The target is an Ig-like domain-containing protein from Microbacterium, possibly a single domain of it: MLRALDPAESPASDAYRVPWHVDRDDPAHPLIVNESPDALTYVRIHVADGDHAPDRESWGRMGPGESRELCLCGCDLDDTTVTITWFRADGELEWAWAFVL

The starting binder is a 123-residue nanobody: QVQLVESGGGLVQAGGSLRLSCAASGRISRFIFTAWFRQAPGKEREFVAAVIANSPNQYADSVKGRFTISRDNAKNTVFLQMNSLKPEDTAVYYCAAGKETGNFVRESDAEYWGQGTQVTVSS

Predicted starting complex, target first:
């Protein structure tokens, strides 16, 4: 369930599917993949590591199938949360999705 | 893999309180969220409350003001304090957790589930 939709009224059939896949084979260097058929824009990565202020990386445009590696080498992975924010190519709404390793 | 074990269910009169616990065999900080769902007989399982990393807790409208979810990392446990219980709260309560979620926790985001604990509120 993503931010732009009202989950109580139209949950599954019209819901925008999460475009992301996270490959955790190396949790300190997860691979983030846009598995959707659409380009995603203004992609930003927010990393919160314990009490530290979240770091932000700007990844810009990610086309279908494109992947990028996130380096978390200096982070305490047990206390790290990652949030991805983005827009759809034609959309005005900012979407958010969060995960742990 | 991670196991979730609920406890604290039981029989209580309307207006009473119960505190449910969800103990994790692994660290609960390895989840982006831990949540409670419930299922009454003949009904679909519904969201109750969630604690989410770096985000405000979430509550179903039907329980706001009466239920409080909290997390104790030292005890590796999530609690659901249920006050002012009503017969409509009668259900099996399930603890669930996942490593990924959008703005709102959905049942489909849950990767790990407990076995459930029965809560029965008599009128």
């Amino acid at each position: 369930m993503l931010r732009a939709l009202d989950p109580a009224e139209s949950p599954a059939s019209d819901a925008y599917r999460v475009p992301w896949h996270v490959d955790r084979d190396d949790p300190a260097h997860p691979l983030i993949v846009n598995e959707s058929p659409d380009a995603l824009t203004y992609v930003r990565i927010h990393v919160a590591d314990g009490d530290h202020a979240p770091d932000r990386e700007s990844w810009g445009r990610m086309g279908p199938g494109e992947s990028r590696e996130l380096c978390l080498c200096g982070c305490d992975l047990d206390d790290t949360t990652v949030t991805i924010t983005w827009f759809r190519a034609d959309g005005e709404l900012e979407w958010a999705w969060a995960f742990v390793l | 893999q991670v196991q979730l074990v609920e406890s604290g269910g039981g029989l209580v009169q309307a207006g009473g309180s119960l505190r449910l616990s969800c103990a994790a065999s692994g660290r609960i900080s390895r989840f982006i969220f831990t949540a409670w769902f419930r299922q009454a007989p003949g009904k679909e399982r519904e969201f109750v409350a969630a604690v989410i990393a770096n985000s405000p807790n979430q509550y179903a409208d039907s329980v706001k003001g009466r239920f409080t979810i909290s997390r104790d990392n030292a005890k590796n446990t999530v609690f659901l304090q249920m006050n002012s219980l009503k017969p409509e709260d009668t259900a099996v309560y399930y603890c669930a957790a996942g490593k990924e979620t959008g703005n709102f926790v959905r049942e489909s985001d849950a990767e790990y589930w407990g076995q459930g604990t029965q809560v029965t509120v008599s009128s």

The site centers on the target's final strand and tail, Ala96 to Leu101. Nearby lie Arg24, a stretch from Asp78 to Thr81, and loops near the N-terminus. The nanobody approaches the acidic Asp78 with CDR1, reaches Thr81 with CDR2, and runs CDR3 along the strand through backbone hydrogen bonds. Numbering is sequential along each chain and follows no antibody scheme.

Nothing here is measured: the structures are computed, and every effect on binding is judged from how a structure prediction model rates the interface. Each variant is compared with the baseline, the best design up to that point.

## Variant 1: Lys99 to Asp

Binder Lys99, in CDR3, rests against target Val100, and their backbones share a hydrogen bond. With Asp in its place, the design comes out behind in the prediction. No reliable pose emerges. The mutation both shortens the side chain and reverses its charge, and either could be responsible.

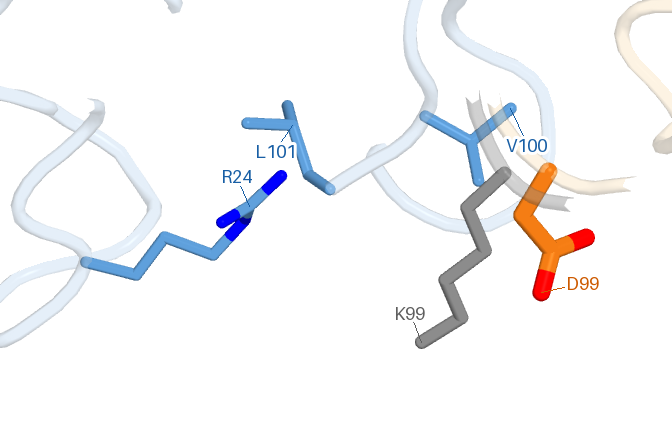
Lys99 to Asp beside target Arg24, Val100 and Leu101, with the old side chain in gray, the new one in orange and target residues in blue. These views use one predicted model apiece and draw its polar contacts as dashes; some don't hold up in repeat predictions, and the text doesn't count them.

## Variant 2: Arg30 to Asn, Asn54 to Met, Glu100 to Arg

Binder Arg30 forms a salt bridge with target Asp78, and binder Asn54 hydrogen-bonds to target Thr81. Binder Glu100 pairs with target Arg24 and lies against Trp97 and Phe99.

The triple mutant is far inferior by the score, and the model cannot place it with confidence. Removing salt bridges and setting a positive charge near target Arg24 are plausible causes, though the mutations cannot be separated.

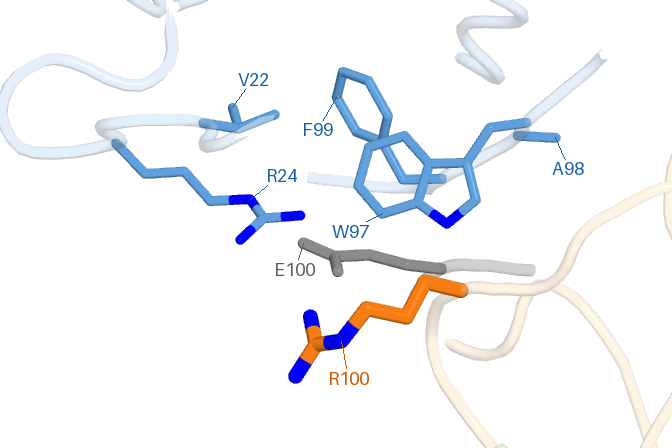
Glu100 to Arg, with target Val22, Arg24, Trp97, Ala98 and Phe99.

## Variant 3: Gly102 to Pro

Binder Gly102, in CDR3, only grazes target Ala96 and Trp97. The Pro variant comes out ahead in the prediction and becomes the baseline.

Pro102 has no lasting contact of its own. Elsewhere, binder Arg27 gains a salt bridge to target Asp76, Arg30 settles against target Asp78 and Lys99 against target Leu101, while Ile32 leaves target Thr81. Proline restricts the backbone, so it may hold CDR3 in a shape that suits the strand.

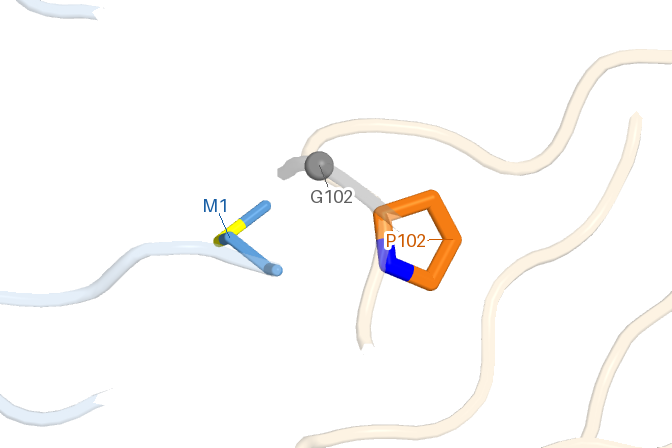
Gly102 to Pro near target Met1, with the old binder laid onto the new pose.

## Variant 4: Ile32 to Leu, Ser55 to Arg, Asn103 to Gln

Binder Ile32, in CDR1, sits against target Ala98, Phe99 and Val100. Binder Ser55, in CDR2, has no consistent partner, and Asn103, in CDR3, brushes target Tyr16 and Val18. By the score, this combination is inferior.

Leu32 keeps the same neighbors, while Arg55 and Gln103 hydrogen-bond to the backbone of target Ala96 and Tyr16, respectively. The pose shifts: binder Arg30 reaches target Thr81 and Val100, but CDR1 gives up contacts with target Asp76 and Asp78. That loss may outweigh the new bonds.

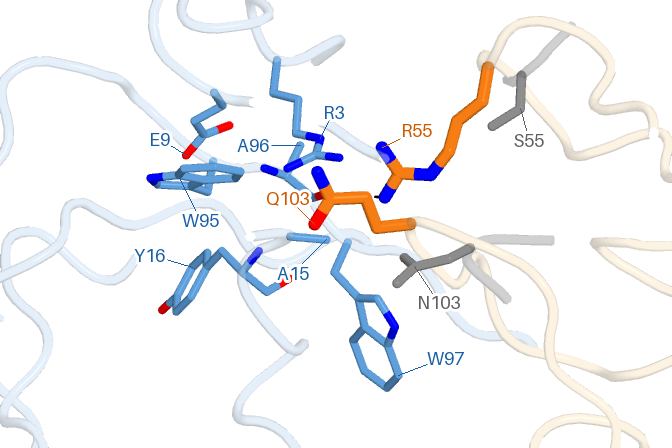
Asn103 to Gln and Ser55 to Arg, with target residues including Tyr16, Trp95, Ala96 and Trp97.

## Variant 5: Arg27 to Lys

Binder Arg27, in CDR1, forms salt bridges with target Asp76 and Asp79. Lys scores about level with it, so the baseline stands. Lys27 keeps the Asp76 bridge and leans on target Asp78. The link to Asp79 appears dispensable.

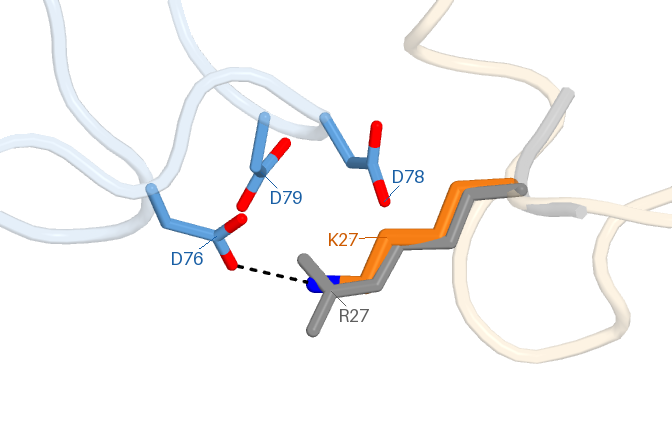
Arg27 to Lys, with target Asp76, Asp78 and Asp79.

## Variant 6: Thr101 to Gln

Binder Thr101 ties CDR3 to the strand through hydrogen bonds with target Trp97 and the backbone of Ala98. Gln is superior by the score and is carried forward.

Gln101 preserves those bonds and also packs against target Ala98. Its longer side chain probably covers more of the strand while remaining able to hydrogen-bond.

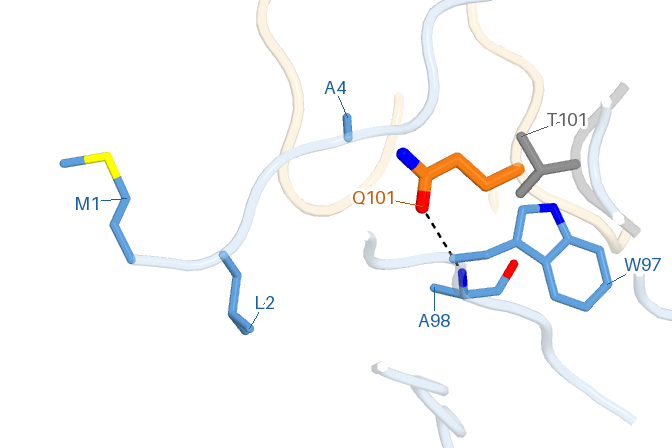
Thr101 to Gln, with target Met1, Leu2, Ala4, Trp97 and Ala98.

## Variant 7: Lys99 to Arg

Binder Lys99 now lies along target Val100 and Leu101 and hydrogen-bonds to the backbone of both. The prediction barely distinguishes Arg from Lys, and Lys stays.

Arg99 retains the bonds and packs against target Arg24 and Val100, while binder Glu100 gains contact with target Phe99. Repulsion from Arg24 may cancel the benefit of the added packing.

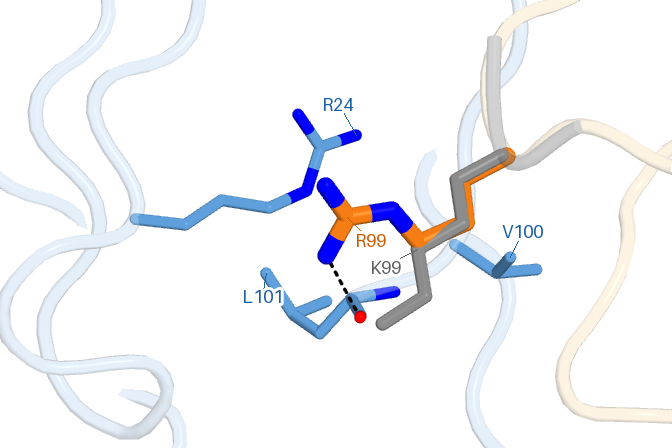
Lys99 to Arg, with target Arg24, Val100 and Leu101.

## Variant 8: Arg30 to Tyr

Binder Arg30 both rests on target Asp78 and forms a salt bridge with it. The Tyr variant falls behind in the prediction and is dropped. Tyr30 still touches Asp78 but cannot pair with its charge, which suggests that packing alone is not enough here.

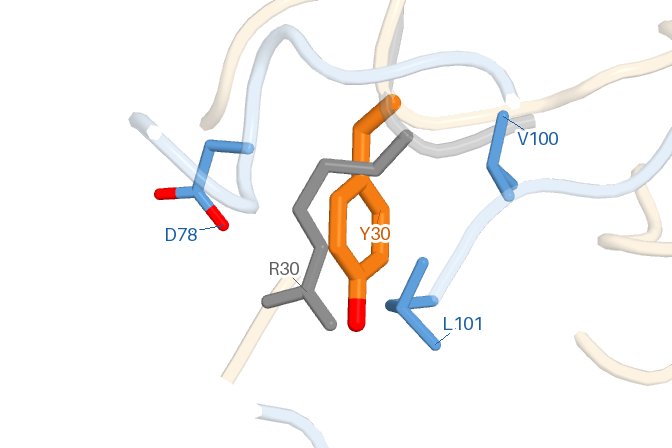
Arg30 to Tyr, with target Asp78, Val100 and Leu101.

## Variant 9: Asn103 to Gln

In the present baseline, binder Asn103 touches target Pro7. Changing it alone to Gln leaves the score essentially unchanged, so Asn remains. Gln103 spreads over target Leu5, Asp6 and Pro7 and hydrogen-bonds to the Asp6 backbone. The contacts do not explain why this brings no gain.

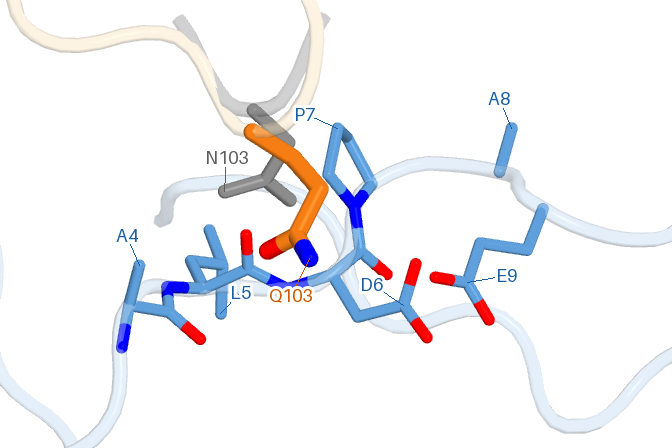
Asn103 to Gln, with target residues Ala4 through Glu9.

## Variant 10: Lys99 to Trp

Binder Lys99 still provides packing and hydrogen bonds at target Val100 and Leu101. Trp comes out far behind in the prediction, with no dependable pose. A broad, rigid, uncharged ring probably cannot follow the target's tail as the slender Lys does.

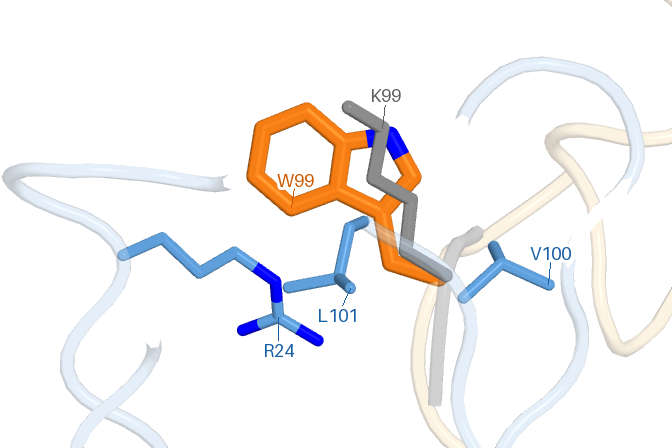
Lys99 to Trp, with target Arg24, Val100 and Leu101.

## Variant 11: Lys99 to Arg, Asn103 to Gln, Phe104 to Gly

Binder Lys99 holds target Val100 and Leu101, Asn103 touches target Pro7, and Phe104 only skims target Asp6 and Ala8. Together the mutations are superior by the score, and all three enter the baseline.

Arg99 again lies against target Arg24. Gln103 now hydrogen-bonds to the backbone of target Tyr16 and Val18 and packs against Arg17 and Val18, while Gly104 has no stable contact. Binder Glu100 adds contact with target Phe99, and Gln101 with target Trp97.

Arg99 and Gln103 were each neutral alone. Removing the Phe ring may let Gln103 reach a better site, but Gly104 is not tested by itself, so the credit belongs to the combination.

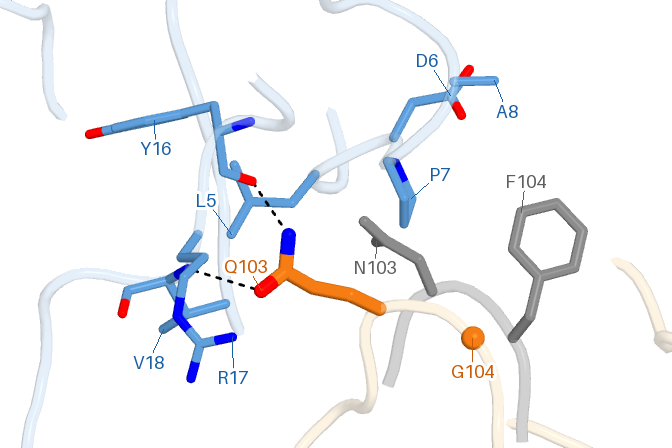
Asn103 to Gln and Phe104 to Gly, with target Leu5 through Ala8 and Tyr16 through Val18.

## Variant 12: Ile32 to Val, Arg99 to Leu, Gln103 to Gly

Binder Ile32 contacts target Ala98 and Phe99. Binder Arg99 spans target Arg24, Val100 and Leu101, and Gln103 grips target Tyr16 to Val18. This variant is inferior by a wide margin in the score, and its placement is uncertain. Each mutation shortens an interface side chain, and the last two also remove hydrogen-bonding groups, so the damage may be cumulative.

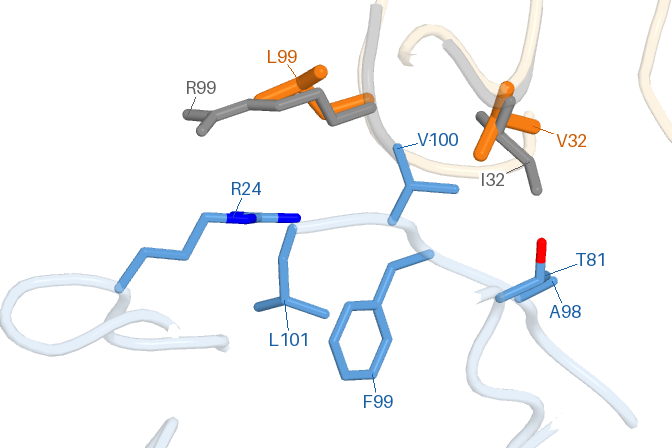
Arg99 to Leu and Ile32 to Val, with target Arg24, Thr81 and Ala98 through Leu101.

## Variant 13: Ile32 to Met

Binder Ile32 covers target Ala98 and Phe99. Met moves the design ahead in the prediction and is kept. Met32 touches both residues and extends to target Val100. A longer, unbranched hydrophobic side chain likely molds better to this nonpolar stretch.

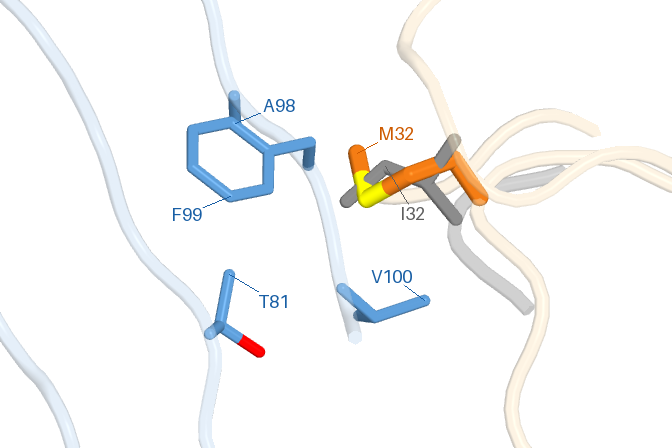
Ile32 to Met, with target Thr81, Ala98, Phe99 and Val100.

## Variant 14: Gln103 to Arg

Binder Gln103 now packs among target Met1, Leu2, Arg17 and Val18, with hydrogen bonds to the backbone of Met1, Tyr16 and Val18. Arg proves inferior by the score, so Gln stays.

Arg103 touches target Pro7, Arg17 and Val18, but the hydrogen bonds are gone and its charge sits close to that of Arg17. A neutral amide seems better suited to this exposed backbone.

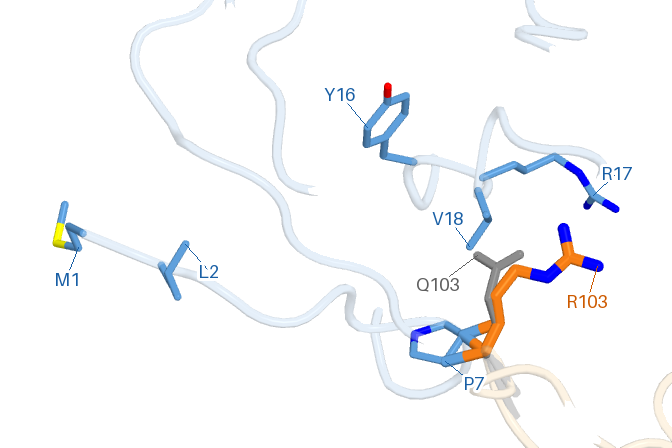
Gln103 to Arg, with target Met1, Leu2, Pro7, Tyr16, Arg17 and Val18.

## Variant 15: Arg99 to His

Binder Arg99 packs against target Arg24 and Val100 and bonds to the backbone of Val100 and Leu101. The prediction puts His behind, and Arg is retained.

His99 keeps the hydrogen bonds and packs on target Val100 and Leu101, much as Lys did, so the contacts alone do not explain the drop. Reduced reach or the loss of a full positive charge may matter.

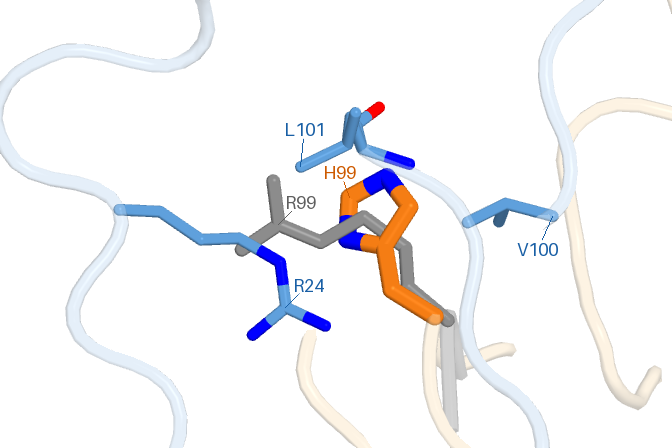
Arg99 to His, with target Arg24, Val100 and Leu101.

## Variant 16: Arg99 to Trp

The same binder Arg99, lying between target Arg24 and the tail, is changed to Trp. The result is far inferior by the score.

Trp99 keeps the packing on target Arg24 and Val100 and the backbone pairing with Val100, but loses the hydrogen bond to Leu101. As in variant 10, a bulky neutral ring appears a poor substitute for a flexible, positive side chain.

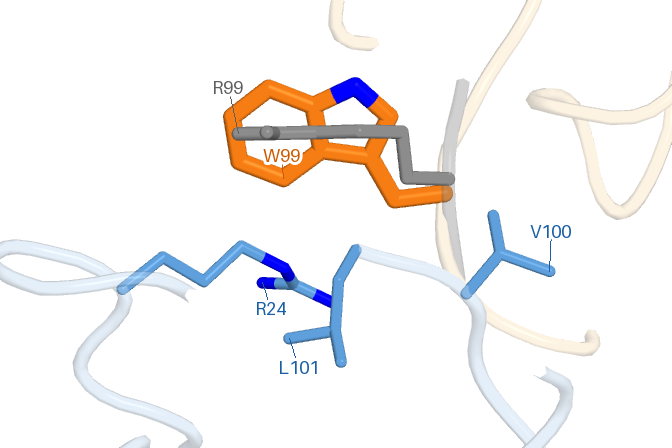
Arg99 to Trp, with target Arg24, Val100 and Leu101.

## Variant 17: Ile28 to Thr, Met32 to Leu, Arg99 to Lys

Binder Ile28 just brushes target Asp78, Met32 covers target Ala98 to Val100, and Arg99 joins target Arg24 to the tail. The combination comes out behind in the prediction and is set aside.

Thr28 has no regular contact, and Leu32 keeps Met's partners. Lys99 trades packing on target Arg24 for Leu101, and binder Gln101 gains contact with target Ala98. Lys and Arg were equivalent earlier, which casts some suspicion on the CDR1 mutations, but no single cause is isolated.

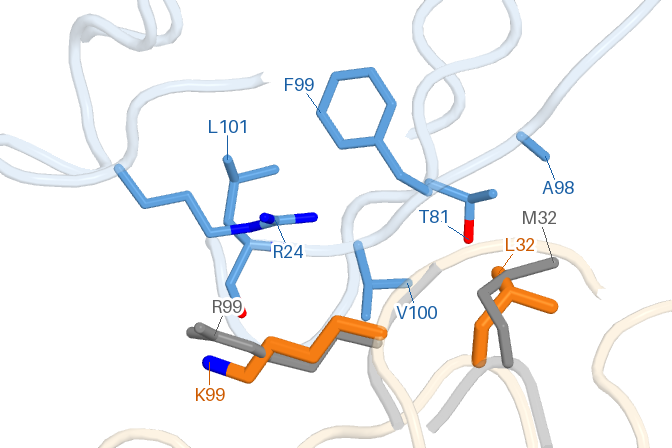
Arg99 to Lys and Met32 to Leu, with target Arg24, Thr81 and Ala98 through Leu101.

## Variant 18: Arg27 to Thr

By this stage, binder Arg27 makes only glancing contact with target Asp78. Thr ties with it in the prediction, and the baseline is unchanged. Thr27 is just as peripheral, suggesting that this pose does not depend on a charge here.

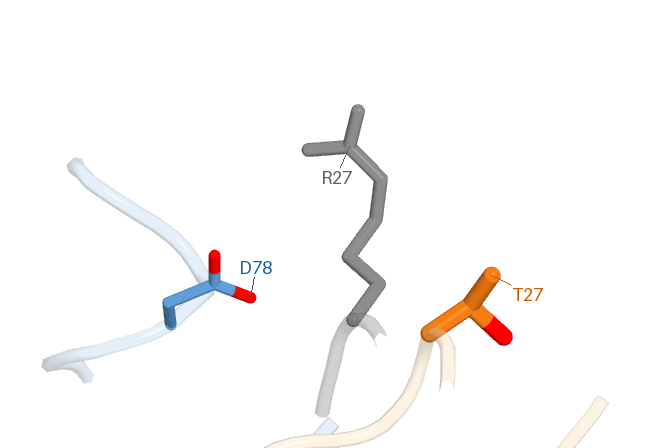
Arg27 to Thr, with target Asp78.

## Variant 19: Glu100 to Asp

Binder Glu100 forms a salt bridge with target Arg24 and packs against Arg24, Trp97 and Phe99. Asp is about equal by the score, so Glu stays.

Asp100 keeps the salt bridge and the Trp97 contact. Binder Arg99 gains a backbone hydrogen bond to target Arg24 and Gln101 packs on target Ala98, while Arg30 loses its packing on target Asp78. The negative charge seems to matter more than side-chain length.

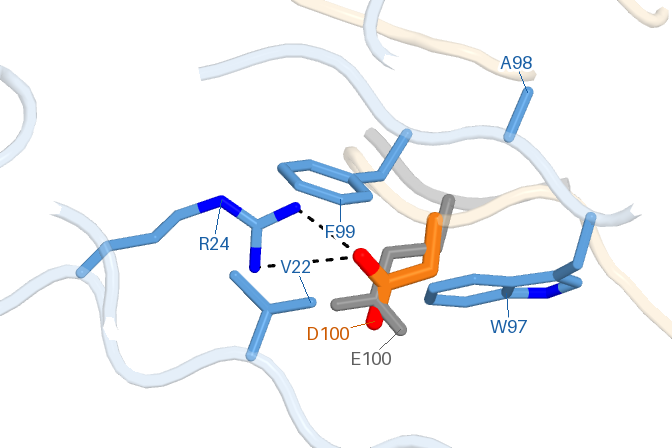
Glu100 to Asp, with target Val22, Arg24, Trp97, Ala98 and Phe99.

## The resulting design

The best design overall is variant 13: QVQLVESGGGLVQAGGSLRLSCAASGRISRFMFTAWFRQAPGKEREFVAAVIANSPNQYADSVKGRFTISRDNAKNTVFLQMNSLKPEDTAVYYCAAGREQPQGVRESDAEYWGQGTQVTVSS

It carries Ile32 to Met, Lys99 to Arg, Thr101 to Gln, Gly102 to Pro, Asn103 to Gln and Phe104 to Gly. It is far superior to the start by the score, and its interface is predicted with confidence, though real binding remains untested.

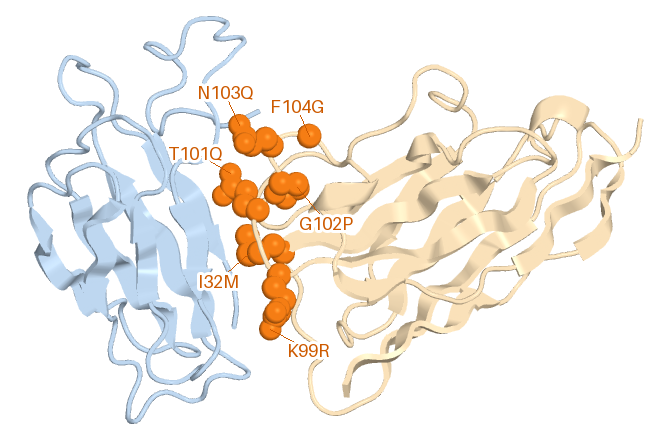
The whole final complex, with the target in pale blue, the binder in pale orange and side chains that differ from the start as orange spheres.

## What this target wants from a binder

The predictions favor a CDR3 that pairs with the backbone of the target's final strand and tail. Binder position 99 does best with long, flexible, positive Arg or Lys, even though target Arg24 is close. Position 100 suits Glu or Asp, opposite Arg24. Gln101 combines hydrogen bonding with packing along the strand, and Pro102 probably helps by shaping the loop. Gln103, in combination with Gly104, reaches the target's N-terminus and the backbone of Tyr16 and Val18.

In CDR1, the predictions favor Met32 across target Ala98 to Val100. They also favor Arg30, which in the final model lies against target Asp78 and Asp79 and hydrogen-bonds to Thr81 and the Asp79 backbone. Binder position 27 tolerates both Lys and Thr.

The predictions argue against Asp, His and especially Trp at binder position 99, Tyr at 30, and Arg at 103 beside target Arg17. Reversing the charge at 100 and placing Leu or Val at 32 also look unpromising, although these appear only alongside other mutations.